# Shaping an antibody Fv against a bacterial recombinase

The target was a bacterial recombinase: MSKPIDMTGLAIPKQGGVKRNRAYKTRLVAFHIERVVGMGCLVCGRPAQYHHSLLYKPRREDRGYPLCSAHHTDTRDSVHQMGERKFLAEYFIPLTWARDEWNKSQRLFEEK

The starting Fv, numbered sequentially along each chain, was: VH: EVQLVESGGALVQPGRSLRLSCAASGFTFDDYHMHWVRQAPGKGLEWVSGISARIGYKGYADSVKGRFTISRDNAKNSLYLQVNSLRAEDTALYYCVKDDNDDDDDYYYSGTFDYWGQGTLVTVSS VL: DIVMTQFPLSLPVTPGEPASISCRSSQSLLYEGGIFYVDWYLQKPGQSPQLLIYLNSKRASGVPDRFSGSGSGTDFTLKISRVEAEDVGVYYCMQTLSPYTFGQGTRLEIK

Structure prediction before any mutation:
């Protein structure tokens, strides 16, 4: 049985940290994934899937790239077939991109 | 011996266009990312644009996006930069640059510029 | 954009003496595997830039071992253990983590 959502996150008194409850973090991660996928494929602009970065250990849900199926998995030019480092270099995508967009999502989420 | 020879620089008025060329030799041109780096008179270095080896994907600095177009012709071992809507701040010596990108599965790296041409001068003046 | 700031801007040296050039980045240049994404170039008078050091500490082919690079995080140093007359010129650091920015240059001169 899952724990109920902690309702204190809806009418929040001033508190520190993002670890106050699981519901808050789940909503933030979902917001981030939706925002990033909504950008469209970084390479071609077509509708995107969320590619979890392979460059972070341990693996992070909040580190990902919006890529269409062709650039995610399906072709020789995809991240899965080329390897992530080579893919990012080939398309001139900064190695910091996923971290920077997560930081932006956090700011945007808190402004709402 | 690696050689990169640029041409096409000229004195032009603002708003005009030029096409810069780079003839490459001494290496397998198709295997390497290629770049343009510029240096304004008496100033430092600025990366302008790059084109990737495998896919031919084009990258641009924000200062030139929408005005400059990089291209390559692998059959002719040549790199090009079409420079449109030129402004006074585009005045610079433009270098053709070879990337030393490495295809090592453990540590792929790129953005290391191991060979540079002599440069071609673009002057934008009223 | 990652800003690269060099110190000093001008460095007069006596031949045979050591020299040290610093470069500071606006954010960490560390990425996977403990690798720092910074390269160093020398532009001798009247010449094009030439690669000296890549990935912080690796010497390019043909570069004498008196040149060494080190540093971590945001602070990087190019050292010349014993300066020679042919070492005069402008030294640039460049970050390659987020394409691509150079420091403003350090002019090394013989005094």
């Amino acid at each position: 049985m899952s724990k109920p959502i902690d309702m204190t996150g809806l009418a929040i008194p001033k508190q520190g940290g993002v670890k106050r409850n699981r519901a808050y973090k789940t909503r933030l991660v979902a917001f981030h994934i939706e925002r990033v996928v909504g950008m469209g494929c970084l390479v071609c602009g077509r509708p995107a899937q969320y590619h979890h970065s392979l460059l972070y250990k341990p693996r992070r849900e909040d580190r990902g790239y919006p890529l269409c199926s062709a650039h995610h998995t399906d072709t020789r030019d995809s991240v899965h077939q080329m390897g992530e480092r080579k893919f990012l270099a080939e398309y001139f995508i900064p190695l910091t991109w996923a971290r920077d967009e997560w930081n932006k999502s956090q700011r945007l989420f808190e402004e709402k | 011996e690696v050689q990169l020879v640029e041409s096409g620089g000229a004195l032009v008025q603002p708003g005009r266009s030029l096409r810069l060329s780079c003839a490459a030799s001494g290496f397998t041109f198709d295997d390497y990312h290629m770049h343009w780096v510029r240096q304004a008179p008496g100033k430092g270095l600025e990366w302008v644009s790059g084109i990737s080896a495998r896919i031919g994907y084009k990258g641009y600095a924000d200062s030139v996006k929408g005005r400059f177009t990089i291209s390559r012709d692998n059959a002719k071992n040549s790199l090009y930069l079409q420079v449109n809507s030129l402004r006074a701040e585009d005045t610079a010596l433009y270098y053709c640059v070879k990337d030393d990108n490495d295809d090592d599965d453990d540590y792929y790296y790129s953005g290391t510029f191991d060979y540079w041409g002599q440069g071609t001068l673009v002057t934008v003046s009223s | 954009d990652i800003v690269m700031t060099q110190f000093p801007l001008s460095l007069p040296v006596t031949p045979g003496e050591p020299a040290s050039i610093s470069c500071r980045s606006s954010q960490s240049l560390l990425y996977e595997g403990g690798i720092f994404y910074v390269d160093w170039y020398l532009q001798k008078p009247g010449q094009s830039p030439q690669l000296l050091i890549y990935l912080n500490s690796k010497r390019a082919s043909g570069v004498p071992d008196r040149f060494s690079g080190s540093g971590s995080g945001t602070d990087f140093t190019l050292k010349i253990s014993r300066v020679e007359a042919e070492d005069v010129g402008v030294y640039y650091c460049m970050q390659t983590l987020s394409p691509y920015t150079f420091g403003q240059g350090t002019r090394l001169e013989i005094k």

All structures and binding effects here were model predictions, so experiments might tell a different story.

## Heavy-chain CDR-H2 and light-chain CDR-L1

The first trial changed heavy-chain Tyr57 to Ser, in CDR-H2. With serine in place, the binder outperformed the starting design in predicted binding. The tyrosine had rested against target Tyr91. Serine kept that contact and added a hydrogen bond to the backbone of target Glu90, perhaps because a short side chain put its hydroxyl where a long one could not. The substitution was carried forward.

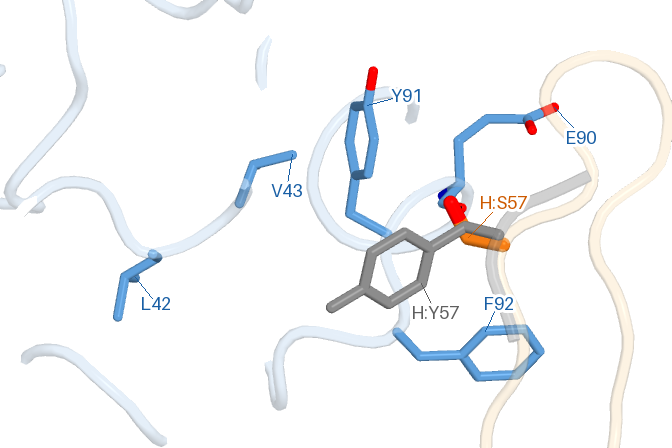
Heavy-chain Tyr57 to Ser, with the old side chain in gray, the new one in orange, and target residues including Glu90, Tyr91 and Phe92 in blue. These views use one predicted model apiece and draw its polar contacts as dashes; the discussion ignores those that don't recur across predictions.

The second trial paired light-chain Tyr31 to Ile with Glu32 to Gly, both in CDR-L1. The computed verdict was improved binding. Tyrosine had touched target Leu55 and Leu95, and isoleucine reached these plus target Tyr56. Glutamate had lain against target Leu55 and Tyr56, whereas glycine only grazed target Leu55 and Arg85. This largely hydrophobic patch may have preferred a branched hydrocarbon with no charge beside it, though neither substitution was tested alone. Both were kept.

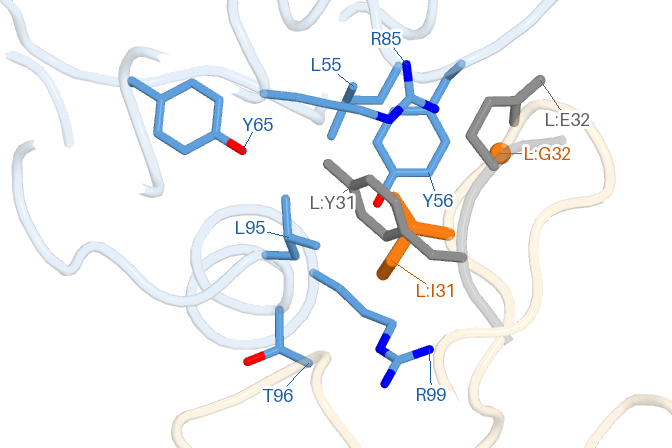
Light-chain Tyr31 to Ile and Glu32 to Gly, near target Leu55, Tyr56, Arg85 and Leu95.

## The heavy-chain loops along the target helix

The third trial combined heavy-chain His33 to Arg, in CDR-H1, with Tyr108 to Asp, in CDR-H3. The change hurt predicted binding badly and was discarded. Arginine retained histidine's contact with target Glu90 and hydrogen-bonded to the backbone of target Ala89. Aspartate traded the ring's packing across target Arg85, Lys86 and Ala89 for a salt bridge to Arg85. Meanwhile, heavy-chain Ser52 lost its hold on target Glu90 and Phe92. The new polar contacts apparently could not repay those losses.

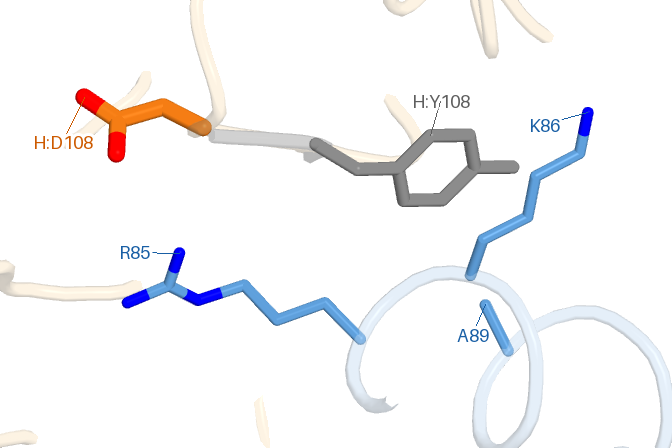
Heavy-chain Tyr108 to Asp, beside target Arg85, Lys86 and Ala89.

Next came heavy-chain Ile55 to Thr, in CDR-H2. Predicted affinity stayed about the same as for the best design so far, and isoleucine remained. It had leaned on target Asp77, Glu90 and Tyr91. Threonine gave up Asp77 and added a hydrogen bond to Glu90, while heavy-chain Ser57 lost its bond to that residue's backbone. The gains and losses plausibly cancelled.

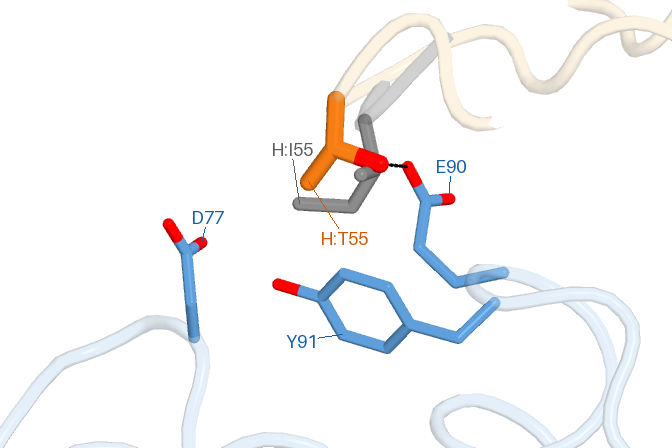
Heavy-chain Ile55 to Thr, with target Asp77, Glu90 and Tyr91.

The fifth trial took heavy-chain Tyr108 to Leu. It amounted to a downgrade in modelled binding and was dropped. Where tyrosine had spanned target Arg85, Lys86 and Ala89, leucine merely brushed Arg85. Arginine and lysine have long hydrocarbon stems on which a flat ring can lie, so reach and shape probably mattered more than hydrophobicity alone.

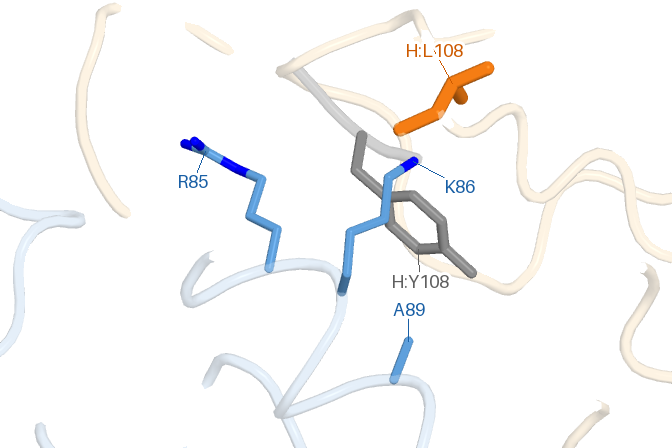
Heavy-chain Tyr108 to Leu, with target Arg85, Lys86 and Ala89.

The sixth trial joined heavy-chain Ser52 to Tyr with Gly59 to Val, in CDR-H2. So altered, the binder was expected to bind far less readily, and neither was kept. Serine had hydrogen-bonded to the side chain and backbone of target Glu90, and glycine had skimmed target Phe92. The variant could not be placed reliably on the target, so crowding by the larger side chains was only a reasonable guess.

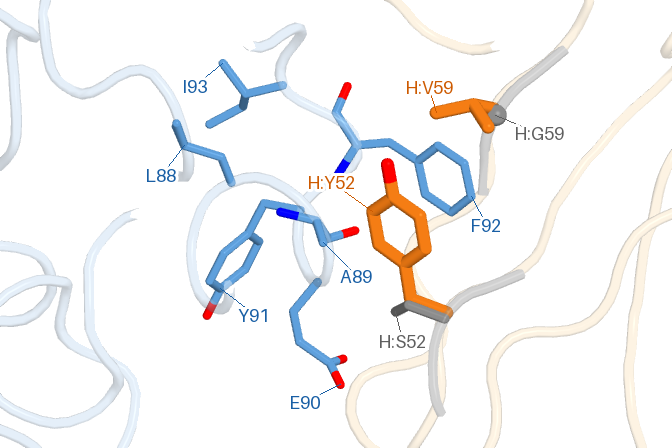
Heavy-chain Ser52 to Tyr and Gly59 to Val, laid onto the earlier design's pose near target Ala89, Glu90, Tyr91 and Phe92.

With heavy-chain Ile51 to Val in place, also in CDR-H2, the binder roughly matched the best design so far in predicted binding. Either side chain made only glancing contact with target Phe92, so shortening it by a carbon presumably removed little that the target could feel. Isoleucine stayed.

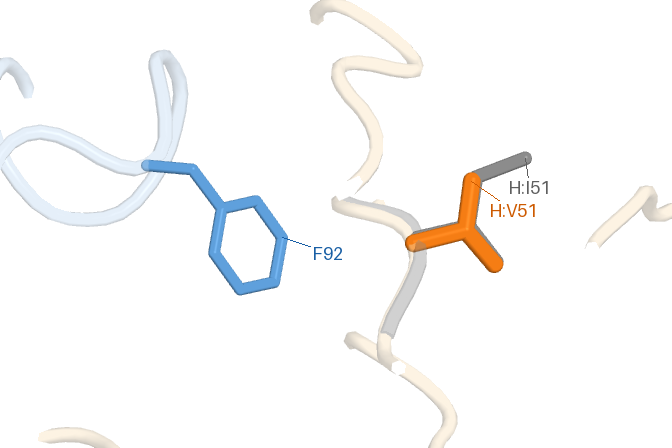
Heavy-chain Ile51 to Val, near target Phe92.

The eighth trial changed heavy-chain Ser110 to Tyr, in CDR-H3. The verdict was that predicted binding worsened, so serine stayed. Serine had scarcely reached target Ala89, while tyrosine settled against both Ala89 and Leu95. But heavy-chain Tyr108 lost its own contact with Ala89, and heavy-chain Arg54 let go of target Met82 and the Arg76 backbone. The new ring may have won its space at the expense of established contacts.

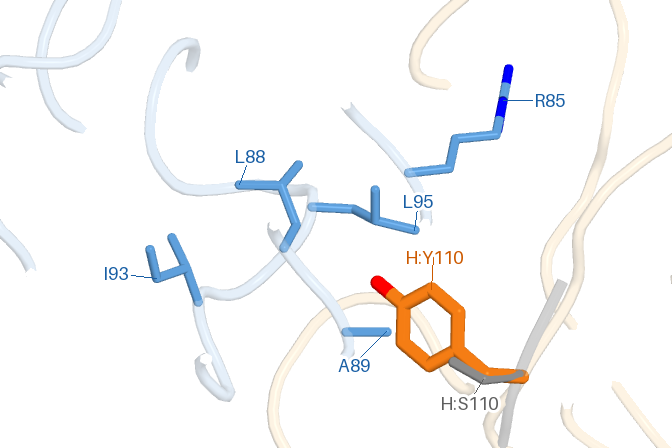
Heavy-chain Ser110 to Tyr, near target Arg85, Leu88, Ala89 and Leu95.

## The tip of light-chain CDR-L1

The ninth trial brought light-chain Gly33 to Glu together with Ile35 to Asn. The change helped predicted binding, and both substitutions joined the best design so far. Glycine had hardly met target Leu55; glutamate now lay against target Lys57, a suitable partner by charge, although no salt bridge was seen. Isoleucine had grazed target Arg85, and asparagine made no lasting contact. Elsewhere, heavy-chain Tyr107 gained a hydrogen bond to target Arg85, and several packing contacts shifted. The benefit could have come from either substitution, directly or through those shifts.

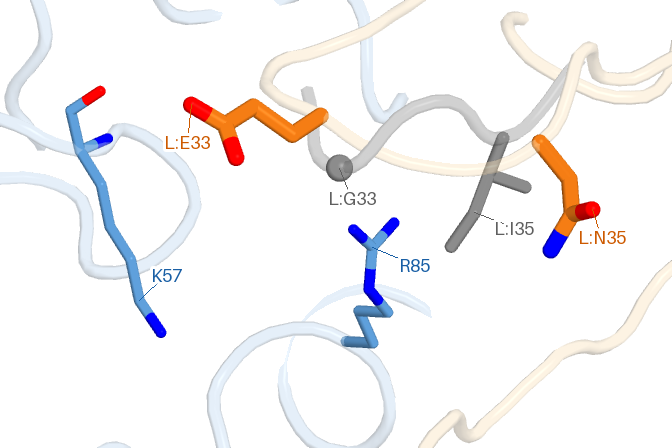
Light-chain Gly33 to Glu and Ile35 to Asn, with target Lys57 and Arg85.

## Around target Glu90 and the Leu55 loop

The tenth trial combined heavy-chain Ser52 to Pro with Tyr107 to Met, in CDR-H2 and CDR-H3. Predicted affinity went down steeply, and the pair was rejected. Serine had hydrogen-bonded to target Glu90 and tyrosine to target Arg85. Neither replacement carried a hydroxyl, and proline may also have distorted its loop, but no trustworthy arrangement of the complex emerged to test either idea.

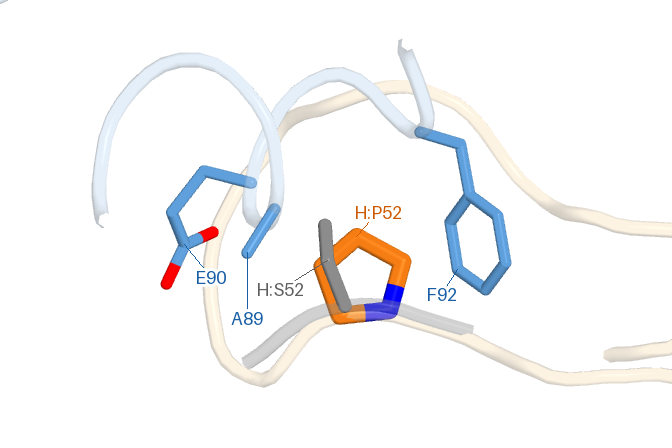
Heavy-chain Ser52 to Pro, laid onto the earlier design's pose beside target Ala89, Glu90 and Phe92.

Then came light-chain Ile31 to Trp with Gly32 to Lys. This was a large downgrade in computed binding, and neither was retained. Isoleucine had by then been resting on target Leu95 and Thr96; tryptophan met Leu55 and Leu95. Lysine pressed against target Leu55 and Tyr56, which glycine had only skimmed, and bonded to the Leu55 backbone. Across the interface, however, heavy-chain Arg54 and Ile55 lost their backbone hydrogen bonds to target Glu90. Added bulk in CDR-L1 may have shifted the whole Fv.

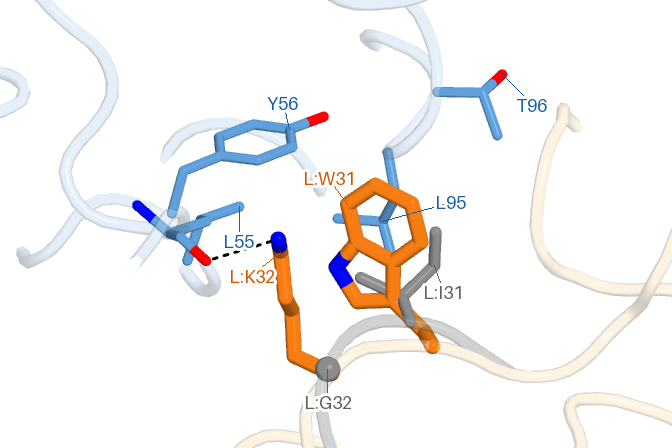
Light-chain Ile31 to Trp and Gly32 to Lys, with the old binder laid onto the new pose near target Leu55, Tyr56, Leu95 and Thr96.

The twelfth trial changed heavy-chain Ser52 to His and Arg54 to Tyr. The binder was now predicted to engage the target much less readily, so both were dropped. Histidine bonded to the backbone of target Ala89 in place of serine's bonds to Glu90. Tyrosine touched target Glu90 but lacked arginine's salt bridge to target Asp77 and its hydrogen bonds to Arg76 and Glu90. Dismantling this polar network was the likely cost, though the blame could not be divided.

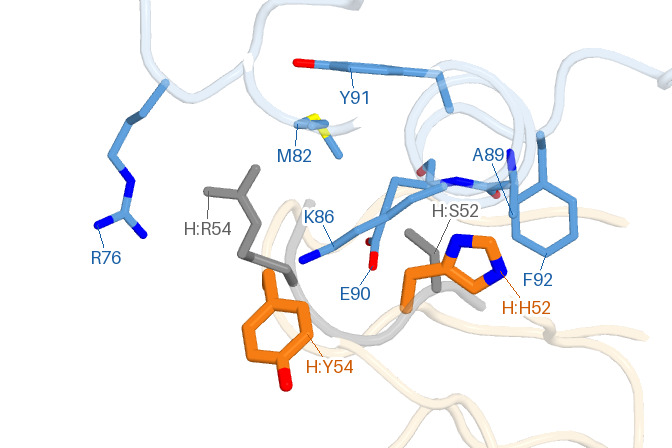
Heavy-chain Ser52 to His and Arg54 to Tyr, near target Arg76, Ala89, Glu90 and Phe92.

## From target Arg85 to Leu95

With heavy-chain Tyr108 to Thr in place, the binder underperformed the best design so far in modelled binding, and tyrosine stayed. The ring had covered target Arg85, Lys86 and Ala89, but threonine found no stable contact, and neighbouring heavy-chain Tyr107 lost its grip on Arg85. As with leucine and aspartate, a smaller side chain seemed unable to span this face of the helix.

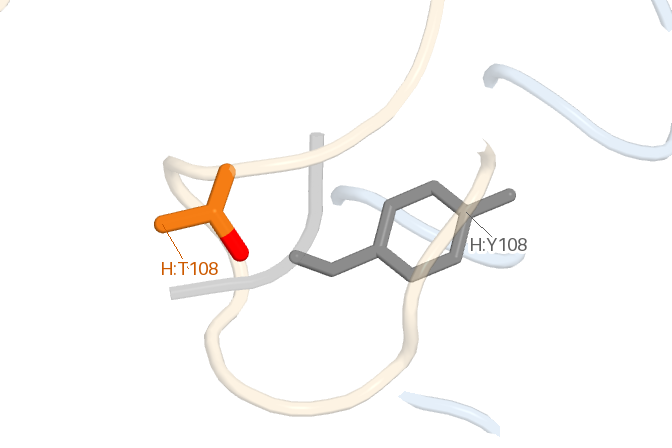
Heavy-chain Tyr108 to Thr, with the old binder laid onto the new pose and no target residue close enough to be drawn.

For heavy-chain Lys58 to Thr, in CDR-H2, the computed verdict was that binding held about steady, and lysine remained. Both residues sat at the fringe of target Phe92, which may explain the indifference. Hydrogen bonds from heavy-chain Arg54 to target Arg76 and from heavy-chain Tyr107 to target Arg85 did disappear, suggesting that neither was essential.

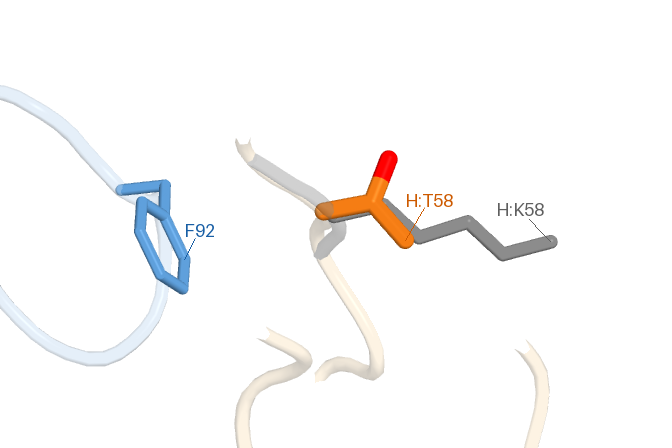
Heavy-chain Lys58 to Thr, near target Phe92.

The fifteenth trial coupled heavy-chain Ala53 to Asp, in CDR-H2, with Tyr108 to Thr. The change hurt predicted binding severely and was set aside. Threonine again forfeited the ring's contacts. Alanine had lightly touched target Glu90, and aspartate put a negative charge beside that acid. Because threonine alone had cost less in the same design, aspartate probably added to the damage through repulsion.

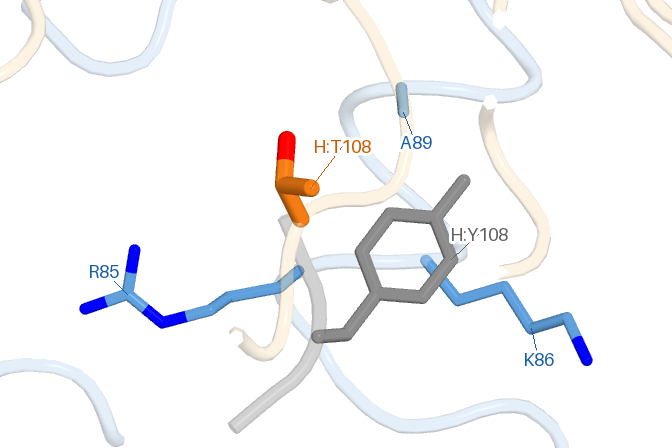
Heavy-chain Tyr108 to Thr, with target Arg85, Lys86 and Ala89.

The sixteenth trial paired heavy-chain Ser57 to Ala with light-chain Tyr37 to Ala, the latter in CDR-L1. Predicted affinity fell sharply, and neither was adopted. Heavy-chain Ala57 still touched target Tyr91 but lacked serine's bond to the Glu90 backbone and its contact with Phe92. Light-chain Tyr37 had bonded to target Arg85 and rested on Leu95; alanine did neither. Heavy-chain Ser52 and Arg54 also lost bonds to target Glu90, so the damage appeared to spread, whichever substitution began it.

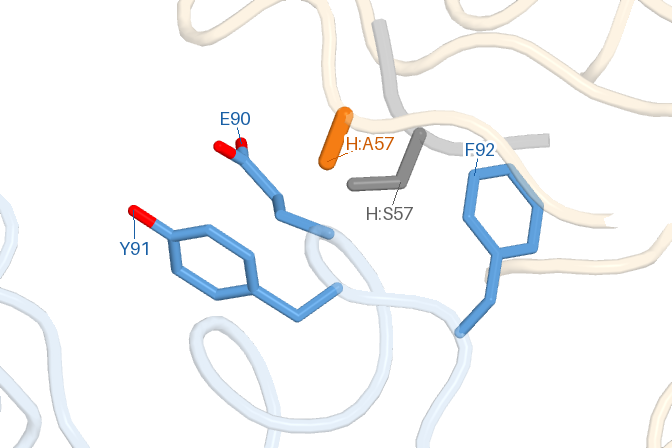
Heavy-chain Ser57 to Ala, beside target Glu90, Tyr91 and Phe92.

## The interface as a whole

The best design overall came from the ninth trial and was predicted to bind far better than the start. It carried heavy-chain Tyr57 to Ser and light-chain Tyr31 to Ile, Glu32 to Gly, Gly33 to Glu and Ile35 to Asn.

Its sequence was: VH: EVQLVESGGALVQPGRSLRLSCAASGFTFDDYHMHWVRQAPGKGLEWVSGISARIGSKGYADSVKGRFTISRDNAKNSLYLQVNSLRAEDTALYYCVKDDNDDDDDYYYSGTFDYWGQGTLVTVSS VL: DIVMTQFPLSLPVTPGEPASISCRSSQSLLIGEGNFYVDWYLQKPGQSPQLLIYLNSKRASGVPDRFSGSGSGTDFTLKISRVEAEDVGVYYCMQTLSPYTFGQGTRLEIK

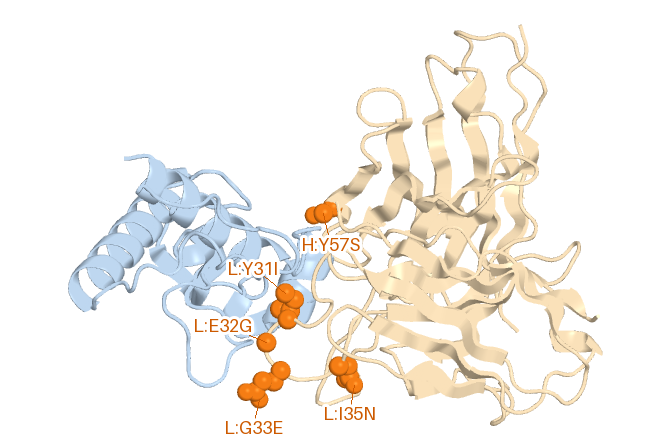
The whole final complex, with the target in pale blue, the binder in pale orange and the side chains that differ from the start as orange spheres.

So what did this target want? Around target Glu90, the predictions favored small hydrogen-bonding side chains at heavy-chain 52 and 57, with heavy-chain Arg54 pairing with target Asp77. Across target Arg85, Lys86 and Ala89, they favored a broad aromatic ring at heavy-chain 108. At target Leu95, the preferred design offered hydrophobic packing from light-chain Ile31, Tyr37 and Leu97, the last never varied. It also had glycine at light-chain 32 and an acid at 33, facing target Lys57. Heavy-chain 51, 55 and 58 tolerated the substitutions tried.

The predictions argued against shrinking heavy-chain 108, putting a bulky ring at 110, or placing an acid at 53. They also disfavored replacing heavy-chain Ser52, enlarging light-chain 31 and 32, and trimming heavy-chain 57 and light-chain 37 to alanine, although those warnings rested on paired substitutions. Above all, they favored designs that kept CDR-H2 hydrogen-bonded to target Glu90 while heavy-chain Tyr108 lay along the helix.